# Reading an interface: a nanobody against a NIPSNAP domain-containing protein

The target, a NIPSNAP domain-containing protein from Chloroflexota (possibly one domain of it): MFLIRRSFKIQQGKAREAAEIITQIGRGYESLDQRRPVRVYLSGTTVPGPADTVYMEWTEEALMSAYREGNEAPDWLLDLFGKLEKIQISTEIEFFEMYSGQ

The starting binder, a nanobody numbered sequentially along its chain: QVQLVESGGGSVQAGGSLRLSCAASGSISSLDLMGWFRQAPGKEREGVAALYVSNGFPYYADSVKGRFTVSLDNAKNTVYLQMNSLKPEDTALYYCAARKNGDYVGFDKKRIDYWGQGTQVTVSA

Computed backbone of the complex, before any changes:
Amino acid sequence: MFLIRRSFKIQQGKAREAAEIITQIGRGYESLDQRRPVRVYLSGTTVPGPADTVYMEWTEEALMSAYREGNEAPDWLLDLFGKLEKIQISTEIEFFEMYSGQ
Amino acid sequence: QVQLVESGGGSVQAGGSLRLSCAASGSISSLDLMGWFRQAPGKEREGVAALYVSNGFPYYADSVKGRFTVSLDNAKNTVYLQMNSLKPEDTALYYCAARKNGDYVGFDKKRIDYWGQGTQVTVSA
């Protein structure tokens, strides 16, 4: 089992707006059965952490190829990415193998 | 706002090697993925190799896995494609491609924001 985390650095003061858009993107992926349940996190406002940063996380049983068939996004999902782009500074992705120590 | 310039294409015999380069300039901090597509005559443009700009983690098409290596030089903002053990079926116009945004798995040609001009690779038997 793998955890995937996408981090978004957002324009100052826009983190909650970004989180709303990112949540809609996550629900969109879920409605298309393209991702397991998505969770969205903020830090640096009401809790300690990096300011102006939003995280999107989900899990996968396997890491899938970026070139796989059936990995299409409909126009309404691409439009959400377009809105996010206007307030996003940068994005990063991290991959974690979930540890199941005894 | 991003320009991609390929180089390194050419002709080689089967079993040979070539190294392609793609220099990126402009607003490159917004990029999420960079990589390579190719288009053989009469065929659709297909993905070859890509990497996440933030960490260099690579992806490969099954047809090139083990033979091609994609890499990033952050200091030069340049992505390389090292092509070894070349086969005639690798003959194609090779395009550098880049994408802004956070779609984990979407290096689909329809979601590419920037394309290079293409560089020809010809592999003779």
């Amino acid at each position: 089992m793998f955890l995937i985390r996408r981090s978004f650095k957002i324009q100052q003061g826009k983190a909650r707006e970004a989180a709303e858009i990112i949540t809609q993107i996550g629900r969109g992926y879920e409605s298309l059965d393209q991702r397991r349940p998505v969770r969205v996190y903020l830090s640096g406002t009401t809790v300690p952490g990096p300011a102006d940063t939003v995280y999107m996380e989900w899990t996968e049983e396997a890491l899938m190829s970026a070139y796989r068939e059936g990995n299409e996004a409909p126009d309404w999902l691409l439009d959400l990415f377009g809105k996010l782009e206007k307030i996003q500074i940068s994005t990063e992705i991290e991959f974690f193998e979930m540890y199941s120590g005894q | 706002q991003v320009q991609l310039v390929e180089s390194g294409g050419g002709s080689v015999q089967a079993g040979g090697s070539l190294r392609l380069s793609c220099a990126a300039s402009g607003s490159i901090s917004s990029l999420d993925l960079m990589g390579w597509f190719r288009q053989a005559p009469g065929k659709e443009r297909e993905g070859v190799a890509a990497l996440y700009v933030s960490n260099g983690f690579p992806y490969y098409a099954d047809s090139v896995k083990g033979r091609f290596t994609v890499s990033l030089d952050n200091a030069k903002n340049t992505v390389y494609l090292q092509m070894n053990s070349l086969k005639p079926e690798d003959t194609a116009l090779y395009y550098c491609a880049a994408r802004k945004n956070g779609d984990y798995v979407g290096f689909d040609k329809k979601r590419i924001d920037y394309w290079g001009q293409g560089t020809q690779v010809t592999v003779s038997a």

All structures and binding outcomes below are computed, not measured.

The target's site combines a strand surface, a helix face and loops. The strands offer Ile4, Arg6, Phe8, Met56, Trp58 and the stretch from Ile89 to Phe95. The helices add Ile25, Tyr29, Asp75, Leu78, Phe81, Leu84 and Glu85, and the loops include Arg35 and the run from Met64 to Ala73. It is therefore greasy in places, with positive charge at Arg6 and Arg35 and negative charge at Glu72, Asp75, Glu85 and Glu92.

In the starting pose, the binder's CDR2 lies along Glu92, Ile93 and Phe95. Its CDR3 reaches Arg6, Tyr29, Arg35, Trp58, Asn71 and the helix around Phe81, while Asp32 in CDR1 forms a salt bridge with Arg6. Each step below changes the current parent, the best design so far.

## 1. Tyr52Leu, Ser54Asp and Asn101Arg

Do the replacements Tyr52Leu, Ser54Asp and Asn101Arg together strengthen the binding of the binder to the target?

No, binding is predicted to get much weaker, and the parent stays. In the parent, the binder's Tyr52 packs against the target's Ile93 and Phe95, Ser54 against Glu92, and Asn101 against Phe81. The model finds no reliable placement for the variant, so its new contacts are unknown. One plausible problem is Ser54Asp, which puts a negative charge beside the acidic Glu92.

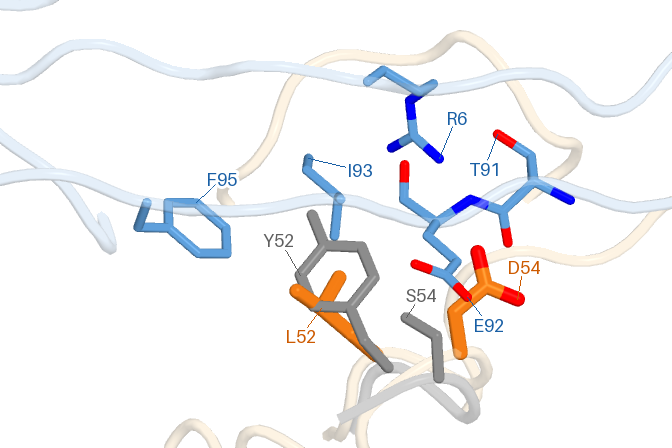
Close-up of Tyr52Leu and Ser54Asp, old side chains gray and new ones orange, with the target's Arg6, Thr91, Glu92, Ile93 and Phe95 in blue. The close-ups each come from a single predicted structure, whose polar contacts are dashed; a bond that most other predictions lack is treated as absent in the text.

## 2. Gly102Gln, Phe107Leu and Asp108Thr

Is the combination of Gly102Gln, Phe107Leu and Asp108Thr in CDR3 deleterious to binding of the target?

Yes, it is predicted to be deleterious, so the parent is unchanged. Gly102 makes a backbone hydrogen bond to the target's Arg6, Phe107 packs on Tyr67, and Asp108 sits near the like-charged Glu72. Removing that last charge might have been expected to help. The variant's pose is too uncertain to read, and the known contacts do not explain the loss.

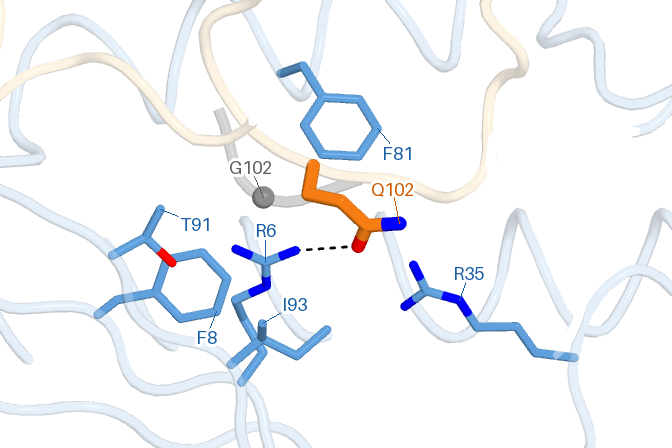
Close-up of Gly102Gln with the target's Arg6, Phe8, Arg35, Phe81, Thr91 and Ile93.

## 3. Asp32Glu, Tyr59Leu and Tyr104Glu

Suppose a panel includes a binder with Asp32Glu, Tyr59Leu and Tyr104Glu: do these replacements make it stick better to the target?

No, they are predicted to make binding worse, and the parent is retained. Asp32 pairs with the target's Arg6 and touches Thr91, Tyr59 packs on Ser65 and Ala66, and Tyr104 lies against Trp58, Ile93 and Phe95. No trustworthy pose emerges for the variant. Tyr104Glu probably contributes to the loss, since it offers a charged side chain to a largely nonpolar patch.

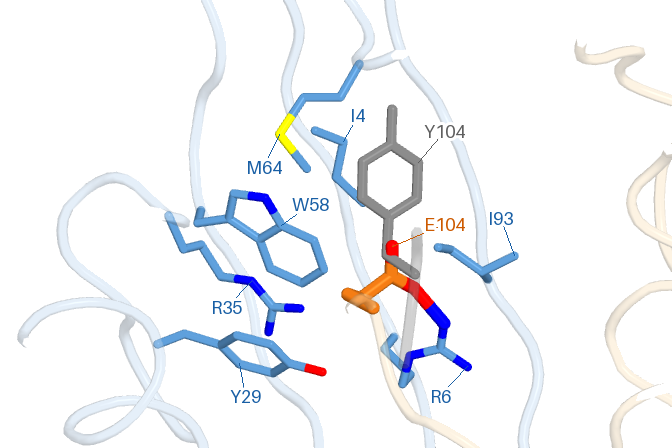
Close-up of Tyr104Glu with the target's Ile4, Arg6, Tyr29, Arg35, Trp58, Met64 and Ile93.

## 4. Tyr52Glu, Tyr104Ile and Val105Ala

Do Tyr52Glu, Tyr104Ile and Val105Ala push the affinity of the binder up or down?

Down, according to the prediction, so none is carried forward. Tyr52 covers the target's Ile93 and Phe95, Tyr104 covers those two and Trp58, and Val105 packs on Asn71 while its backbone hydrogen-bonds there. What replaces these contacts cannot be told from the model. A likely cost is Tyr52Glu, which trades an aromatic ring for a charge beside Ile93 and Phe95.

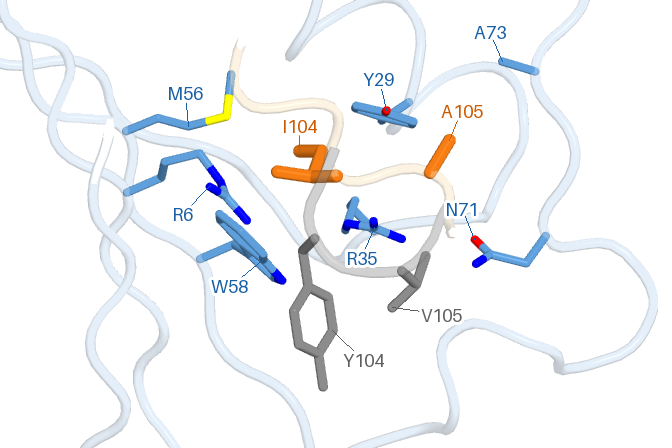
Close-up of Tyr104Ile and Val105Ala with the target's Arg6, Tyr29, Arg35, Met56, Trp58, Asn71 and Ala73.

## 5. Tyr104Leu and Gly106Arg

Is the pair Tyr104Leu and Gly106Arg expected to be affinity-enhancing or affinity-reducing?

It is expected to be enhancing, and both replacements enter the new parent. Tyr104 packs on the target's Trp58, Ile93 and Phe95, whereas Leu104 is modelled against Phe81. Gly106 has only marginal contact with Asn71; Arg106 packs on it. Arginine's long side chain may supply reach that glycine lacks, but the pair was tested together, so neither replacement can claim the gain.

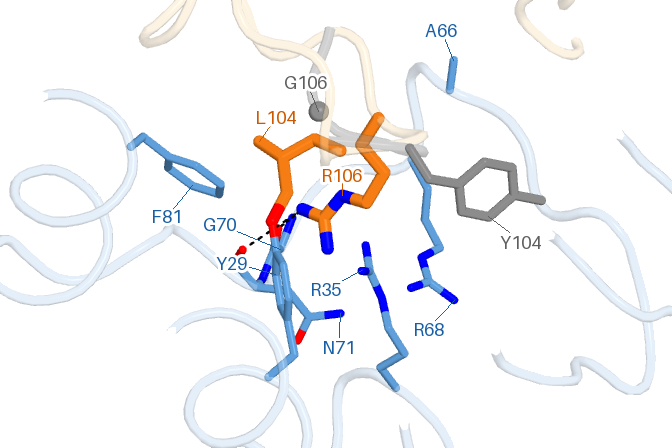
Close-up of Tyr104Leu and Gly106Arg with the target's Tyr29, Arg35, Ala66, Arg68, Gly70, Asn71 and Phe81.

## 6. Phe57Val, Lys100Arg and Gly102Phe

Do Phe57Val, Lys100Arg and Gly102Phe strengthen the binding of the new parent to the target?

No, the predicted binding is much weaker, and the parent stands. Here Phe57 packs on the target's Phe95, while the backbones of Lys100 and Gly102 hydrogen-bond to Gln88 and Arg6. The variant has no dependable pose. Valine's smaller, non-aromatic side chain may cover Phe95 less well, though the trio leaves the cause open.

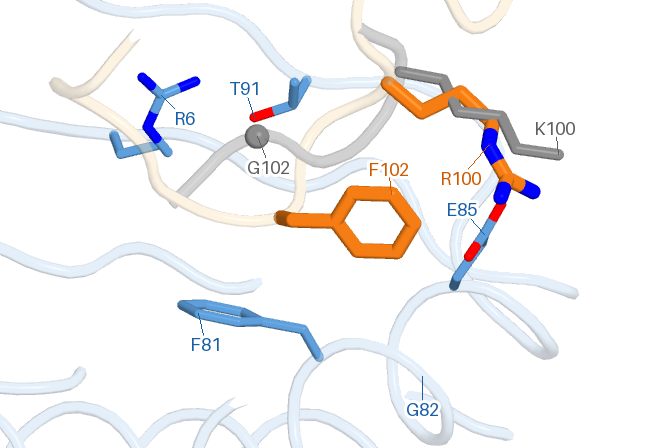
Close-up of Lys100Arg and Gly102Phe, the variant laid onto the earlier design's pose, with the target's Arg6, Phe81, Gly82, Glu85 and Thr91.

## 7. Tyr52Met and Gly102Trp

Is replacing Tyr52 with methionine and Gly102 with tryptophan deleterious to binding of the target?

Yes, strongly so by prediction, and the parent does not change. Tyr52 lies on the target's Ile93 and Phe95, and Gly102 holds Arg6 through its backbone. The model cannot place the altered binder with confidence. Methionine is nonpolar but not aromatic, so losing the ring beside Phe95 may matter; the bulky tryptophan may also contribute.

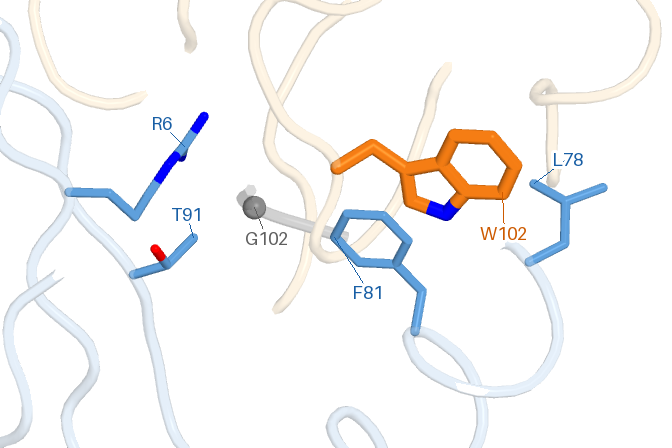
Close-up of Gly102Trp with the target's Arg6, Leu78, Phe81 and Thr91.

## 8. Gly102Asp, Lys110Asn and Arg111Asn

With Gly102Asp, Lys110Asn and Arg111Asn introduced together, does the binder stick better to the target?

No, binding is predicted to be worse, and the parent remains. This time the pose is readable. The backbone hydrogen bond at 102 moves from the target's Arg6 to Tyr29, and position 111 loses its packing on Leu78. Position 110 has no steady contact before or after. Asp32 no longer packs on Thr91, nor Phe57 on Phe95, while Asn101 gains Arg6 and Val105 a backbone hydrogen bond to Arg68. Asparagine is shorter than arginine, which may explain the lost Leu78 contact.

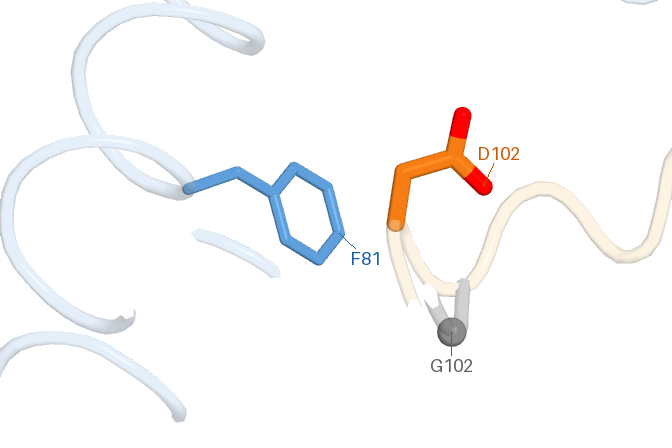
Close-up of Gly102Asp, the old binder laid onto the new pose, with the target's Phe81.

## 9. Asp32Glu, Gly102Val and Arg106Pro

Which way do Asp32Glu, Gly102Val and Arg106Pro push the binder's affinity, up or down?

Down, and by a large margin in the prediction; the parent is kept. Asp32 forms a salt bridge with the target's Arg6, Gly102 adds a backbone hydrogen bond to the same residue, and Arg106 packs on Asn71. The variant's contacts are not resolved. Proline lacks arginine's long, charged side chain, a plausible but unproven source of the loss.

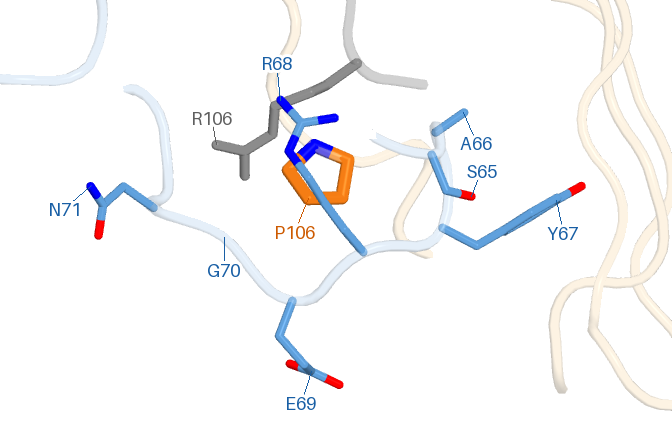
Close-up of Arg106Pro with the target's Ser65, Ala66, Tyr67, Arg68, Glu69, Gly70 and Asn71.

## 10. Asn101Asp, Gly102Asn and Arg106Tyr

Are Asn101Asp, Gly102Asn and Arg106Tyr expected to enhance affinity or reduce it?

They are expected to reduce it greatly, so the parent carries on. Asn101 packs on the target's Phe81, Gly102 reaches Arg6 through its backbone, and Arg106 rests on Asn71. The variant again lacks a pose worth interpreting. Tyrosine is large but uncharged, so bulk alone may not substitute for arginine at 106.

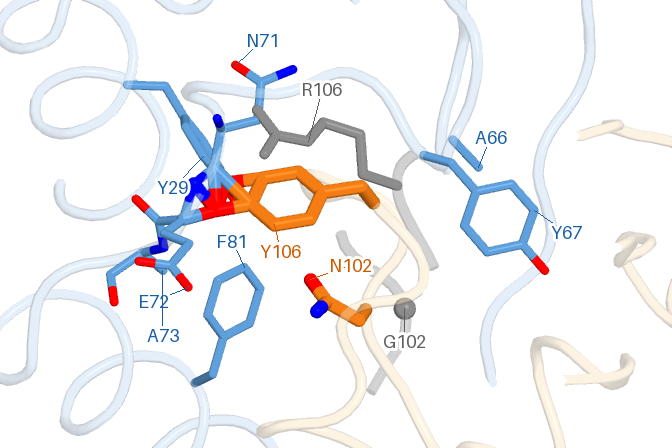
Close-up of Gly102Asn and Arg106Tyr with the target's Tyr29, Ala66, Tyr67, Asn71, Glu72, Ala73 and Phe81.

## 11. Ala50Arg, Leu104Gln and Arg111Gly

Does the set Ala50Arg, Leu104Gln and Arg111Gly strengthen the binding of the binder to the target?

No, binding is predicted to become much weaker, and the parent holds. Ala50 only grazes the target's Tyr67, Leu104 packs on Phe81, and Arg111 packs on Leu78. Where the new side chains go is unclear. Leu104Gln swaps a nonpolar side chain for a polar one next to Phe81, which probably suits that surface less.

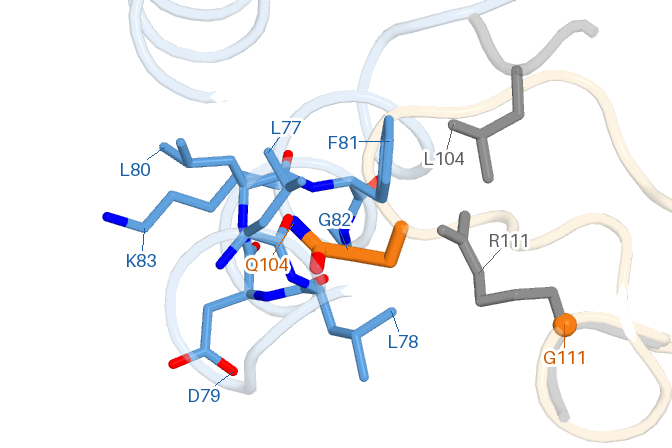
Close-up of Leu104Gln and Arg111Gly, the variant laid onto the earlier design's pose, with the target's Leu77, Leu78, Asp79, Leu80, Phe81, Gly82 and Lys83.

## 12. Tyr59Leu, Asp103Met and Phe107Ile

Are Tyr59Leu, Asp103Met and Phe107Ile deleterious to binding of the target?

Yes, they are predicted to be, and the parent is unchanged, even though several contacts grow. Met103 packs on the target's Phe8, Ile25, Met56 and Phe81, where Asp103 packs only on Phe81, and its backbone hydrogen-bonds to Arg35. Ile107 keeps Tyr67 and adds Ala66, but Leu59 retains only Ala66 from Tyr59's contacts with Met64, Ser65 and Ala66. Methionine cannot offer a negative charge to nearby Arg35, which may outweigh its extra packing.

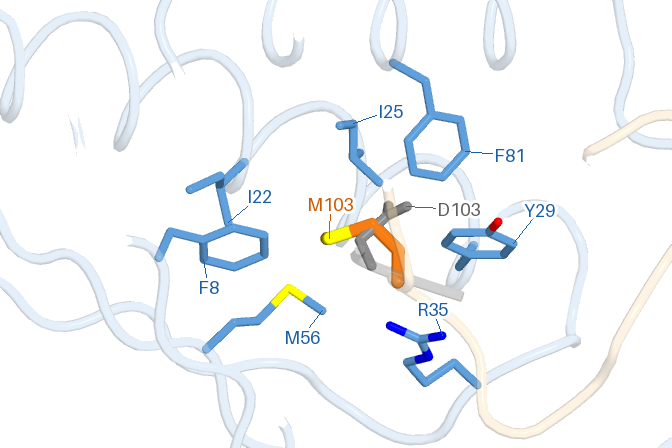
Close-up of Asp103Met with the target's Phe8, Ile22, Ile25, Tyr29, Arg35, Met56 and Phe81.

## 13. Gly35Ser, Asn55Lys and Arg106Lys

Would Gly35Ser, Asn55Lys and Arg106Lys make the binder stick better to the target?

No, the prediction is much worse binding, so the parent stays. Gly35 has no steady target contact. The side chain of Asn55 hydrogen-bonds to the backbone of the target's Ile93, and Arg106 packs on Asn71. The model gives no firm replacement contacts. Lysine keeps the positive charge at 106 but has less hydrogen-bonding capacity than arginine, a possible part of the loss.

## 14. Phe107Leu and Asp113Thr

Do Phe107Leu and Asp113Thr push the affinity of the binder up or down?

Neither direction, it seems: predicted binding is about the same, and the parent is retained. Leu107 keeps the packing on the target's Tyr67 and adds Ala66. Asp113 lies near the like-charged Glu85, while Thr113 scarcely meets it. Arg106 also gains packing on Glu72. Leucine is still nonpolar, which may be enough at 107.

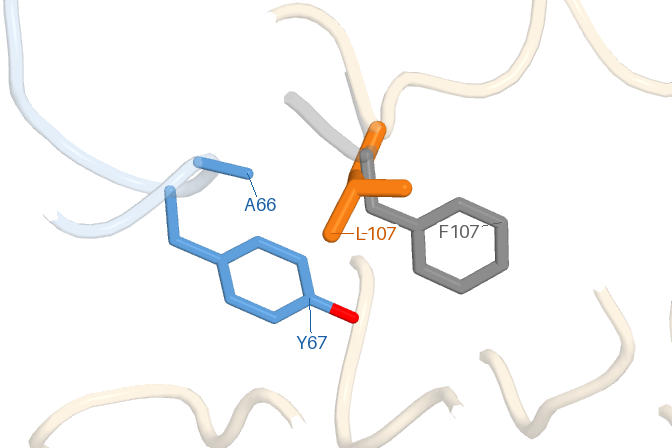
Close-up of Phe107Leu with the target's Ala66 and Tyr67.

## 15. Lys100Arg, Asn101Phe and Gly102Pro

Is the trio Lys100Arg, Asn101Phe and Gly102Pro expected to be affinity-enhancing or affinity-reducing?

It is expected to be reducing, and the parent is kept. Arg100 gains a salt bridge with the target's Glu85 but loses the backbone hydrogen bond to Gln88. Phe101 packs on Glu85 as well as Phe81. Pro102 packs on Arg6 and Phe8 but gives up the backbone hydrogen bond to Arg6. Proline's rigidity may cost this loop some fit, though the contacts do not settle the matter.

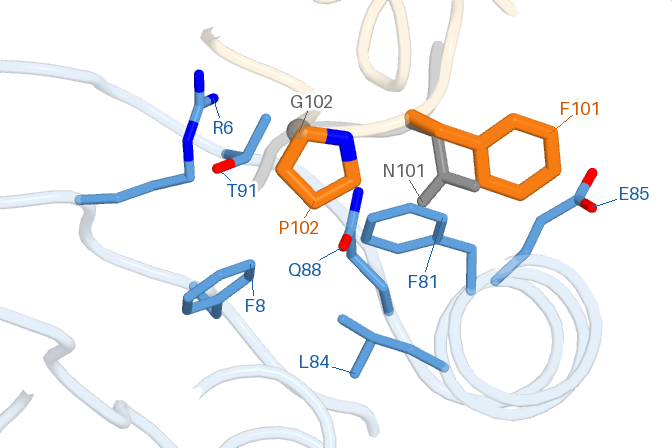
Close-up of Asn101Phe and Gly102Pro with the target's Arg6, Phe8, Phe81, Leu84, Glu85, Gln88 and Thr91.

## 16. Arg99Thr, Lys100Arg and Asp113Asn

Do Arg99Thr, Lys100Arg and Asp113Asn together strengthen the binding of the binder to the target?

Yes, they are predicted to strengthen it, and all three join the parent. Position 99 has no steady target contact either way. Arg100 keeps the backbone hydrogen bond to the target's Gln88, and its side chain adds hydrogen bonds to the backbones of Glu85 and Gln88. Asn113 hydrogen-bonds to Glu85, where Asp113 sat as a like charge. Easing that repulsion while gaining a polar contact may help, but the shares are not separable.

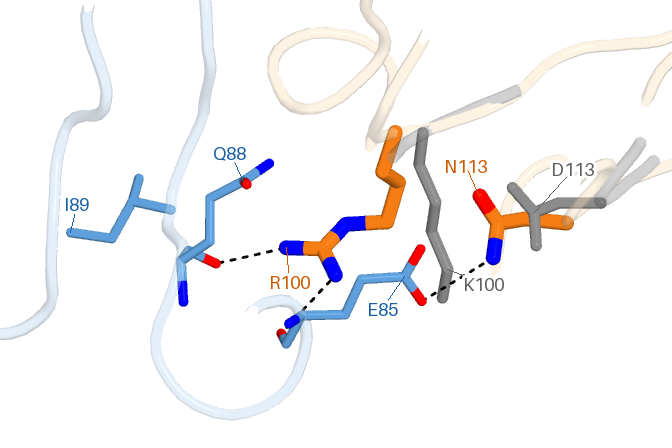
Close-up of Lys100Arg and Asp113Asn with the target's Glu85, Gln88 and Ile89.

## 17. Leu33Ala, Gly102Phe and Ile112Val

Is the combination of Leu33Ala, Gly102Phe and Ile112Val deleterious to binding of the target?

No; it is predicted to be advantageous, and all three replacements are carried forward. Positions 33 and 112 show no steady target contact before or after. Phe102 packs on the target's Ala66 and has a backbone hydrogen bond to Arg6, which Gly102 barely touches in this parent. Nearby, the backbones of Asp103 and Leu104 gain hydrogen bonds to Arg35 and Asn71, and Leu104 gains Trp58, while Phe57 loses Phe95. Phenylalanine's nonpolar surface may favor Ala66, but the gain belongs to the trio.

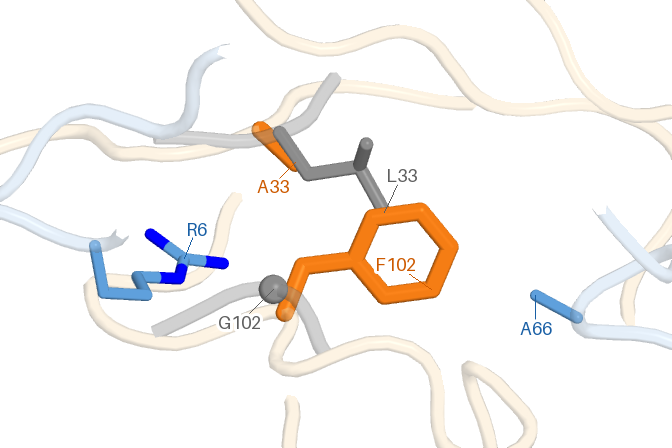
Close-up of Leu33Ala and Gly102Phe with the target's Arg6 and Ala66.

## 18. Ser30Gly and Phe102Tyr

Now that position 102 holds phenylalanine, do Ser30Gly and Phe102Tyr make the binder stick better to the target?

No, binding is predicted to be worse, and the parent keeps Ser30 and Phe102. Position 30 only skims the target's Ile89 and Ser90 in both versions. Tyr102 retains the backbone hydrogen bond to Arg6 but loses the packing on Ala66, while Phe57 regains Phe95. Tyrosine's added polar group may suit the spot beside Ala66 less well.

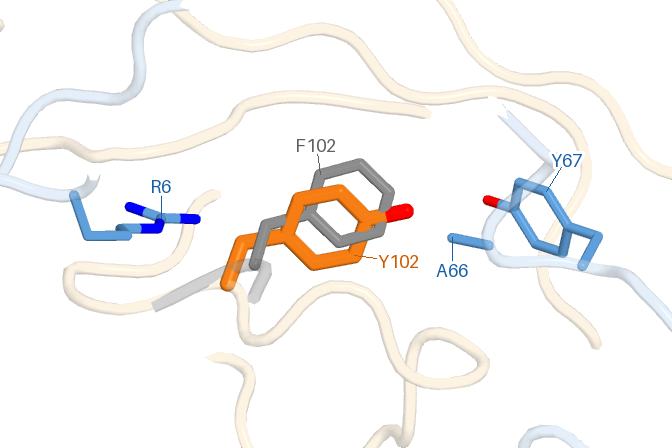
Close-up of Phe102Tyr with the target's Arg6, Ala66 and Tyr67.

## 19. Tyr52Ser, Tyr59Phe and Asp103Tyr

Do Tyr52Ser, Tyr59Phe and Asp103Tyr push the affinity of the binder up or down?

Down, with a large predicted loss, so the parent survives. Tyr52 packs on the target's Ile93 and Phe95, and Tyr59 on Ser65, Ala66 and Tyr67. Asp103 forms salt bridges with Arg6 and Arg35, along with hydrogen bonds to Tyr29 and Arg35. The variant's pose is not reliable. Tyrosine at 103 has no negative charge for the two arginines, a likely contributor.

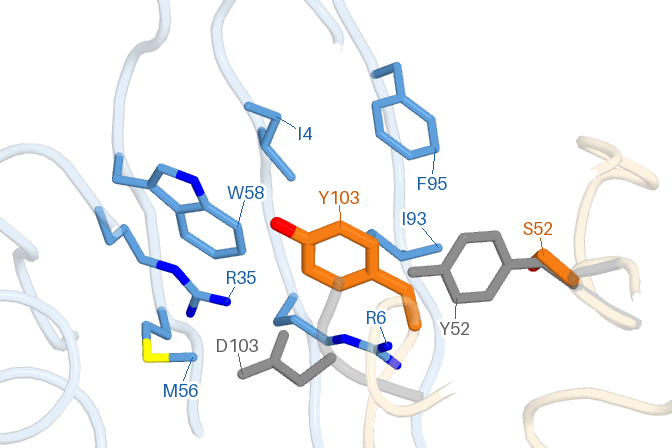
Close-up of Tyr52Ser and Asp103Tyr, the variant laid onto the earlier design's pose, with the target's Ile4, Arg6, Arg35, Met56, Trp58, Ile93 and Phe95.

## What does this target want from a binder?

The best design overall is the parent from step 17, predicted to bind far better than the start: QVQLVESGGGSVQAGGSLRLSCAASGSISSLDAMGWFRQAPGKEREGVAALYVSNGFPYYADSVKGRFTVSLDNAKNTVYLQMNSLKPEDTALYYCAATRNFDLVRFDKKRVNYWGQGTQVTVSA

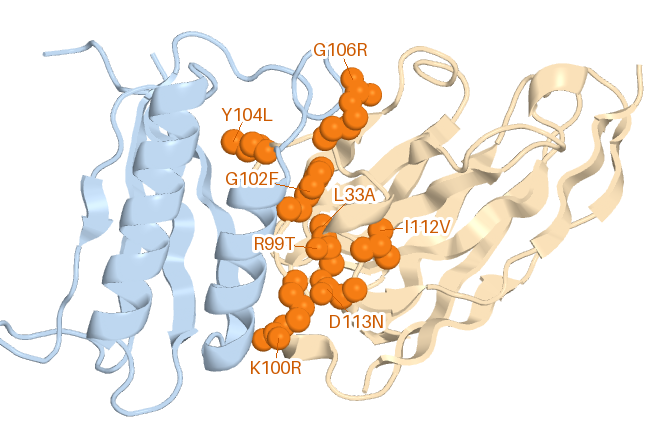
The whole final complex, target pale blue and binder pale orange, with side chains that differ from the start shown as orange spheres.

The predictions favor a negative charge at binder position 103, where aspartate meets the target's Arg6 and Arg35; methionine and tyrosine both appear in losing sets. Asp32 also pairs with Arg6, and the two sets containing the longer glutamate do worse.

They favor tyrosine at 52 against Ile93 and Phe95: leucine, glutamate, methionine and serine all accompany losses. Tyrosine at 59 and asparagine at 55 also look worth keeping. At 104, leucine is the favored nonpolar choice, contacting Trp58, Ile93 and Phe95 in the final model. Glutamate and glutamine fare badly there, and so does a set with isoleucine, so greasiness alone may not suffice.

Arginine is favored at 106, where it finally reaches Glu72 and the backbones of Tyr67 and Arg68; sets with proline, tyrosine or lysine all lose heavily. Arginine at 100 and asparagine at 113 suit the region around Glu85, but arginine at 100 also appears in two losing sets, so its value depends on its company. So does phenylalanine at 102, which loses in one set and wins in a later one.

What to avoid, then, is acid beside Glu85 or Glu92, charge against the greasy strand patch, and the assumption that more packing means better binding. Because every step combined replacements, these remain predicted preferences, not proven effects of single residues.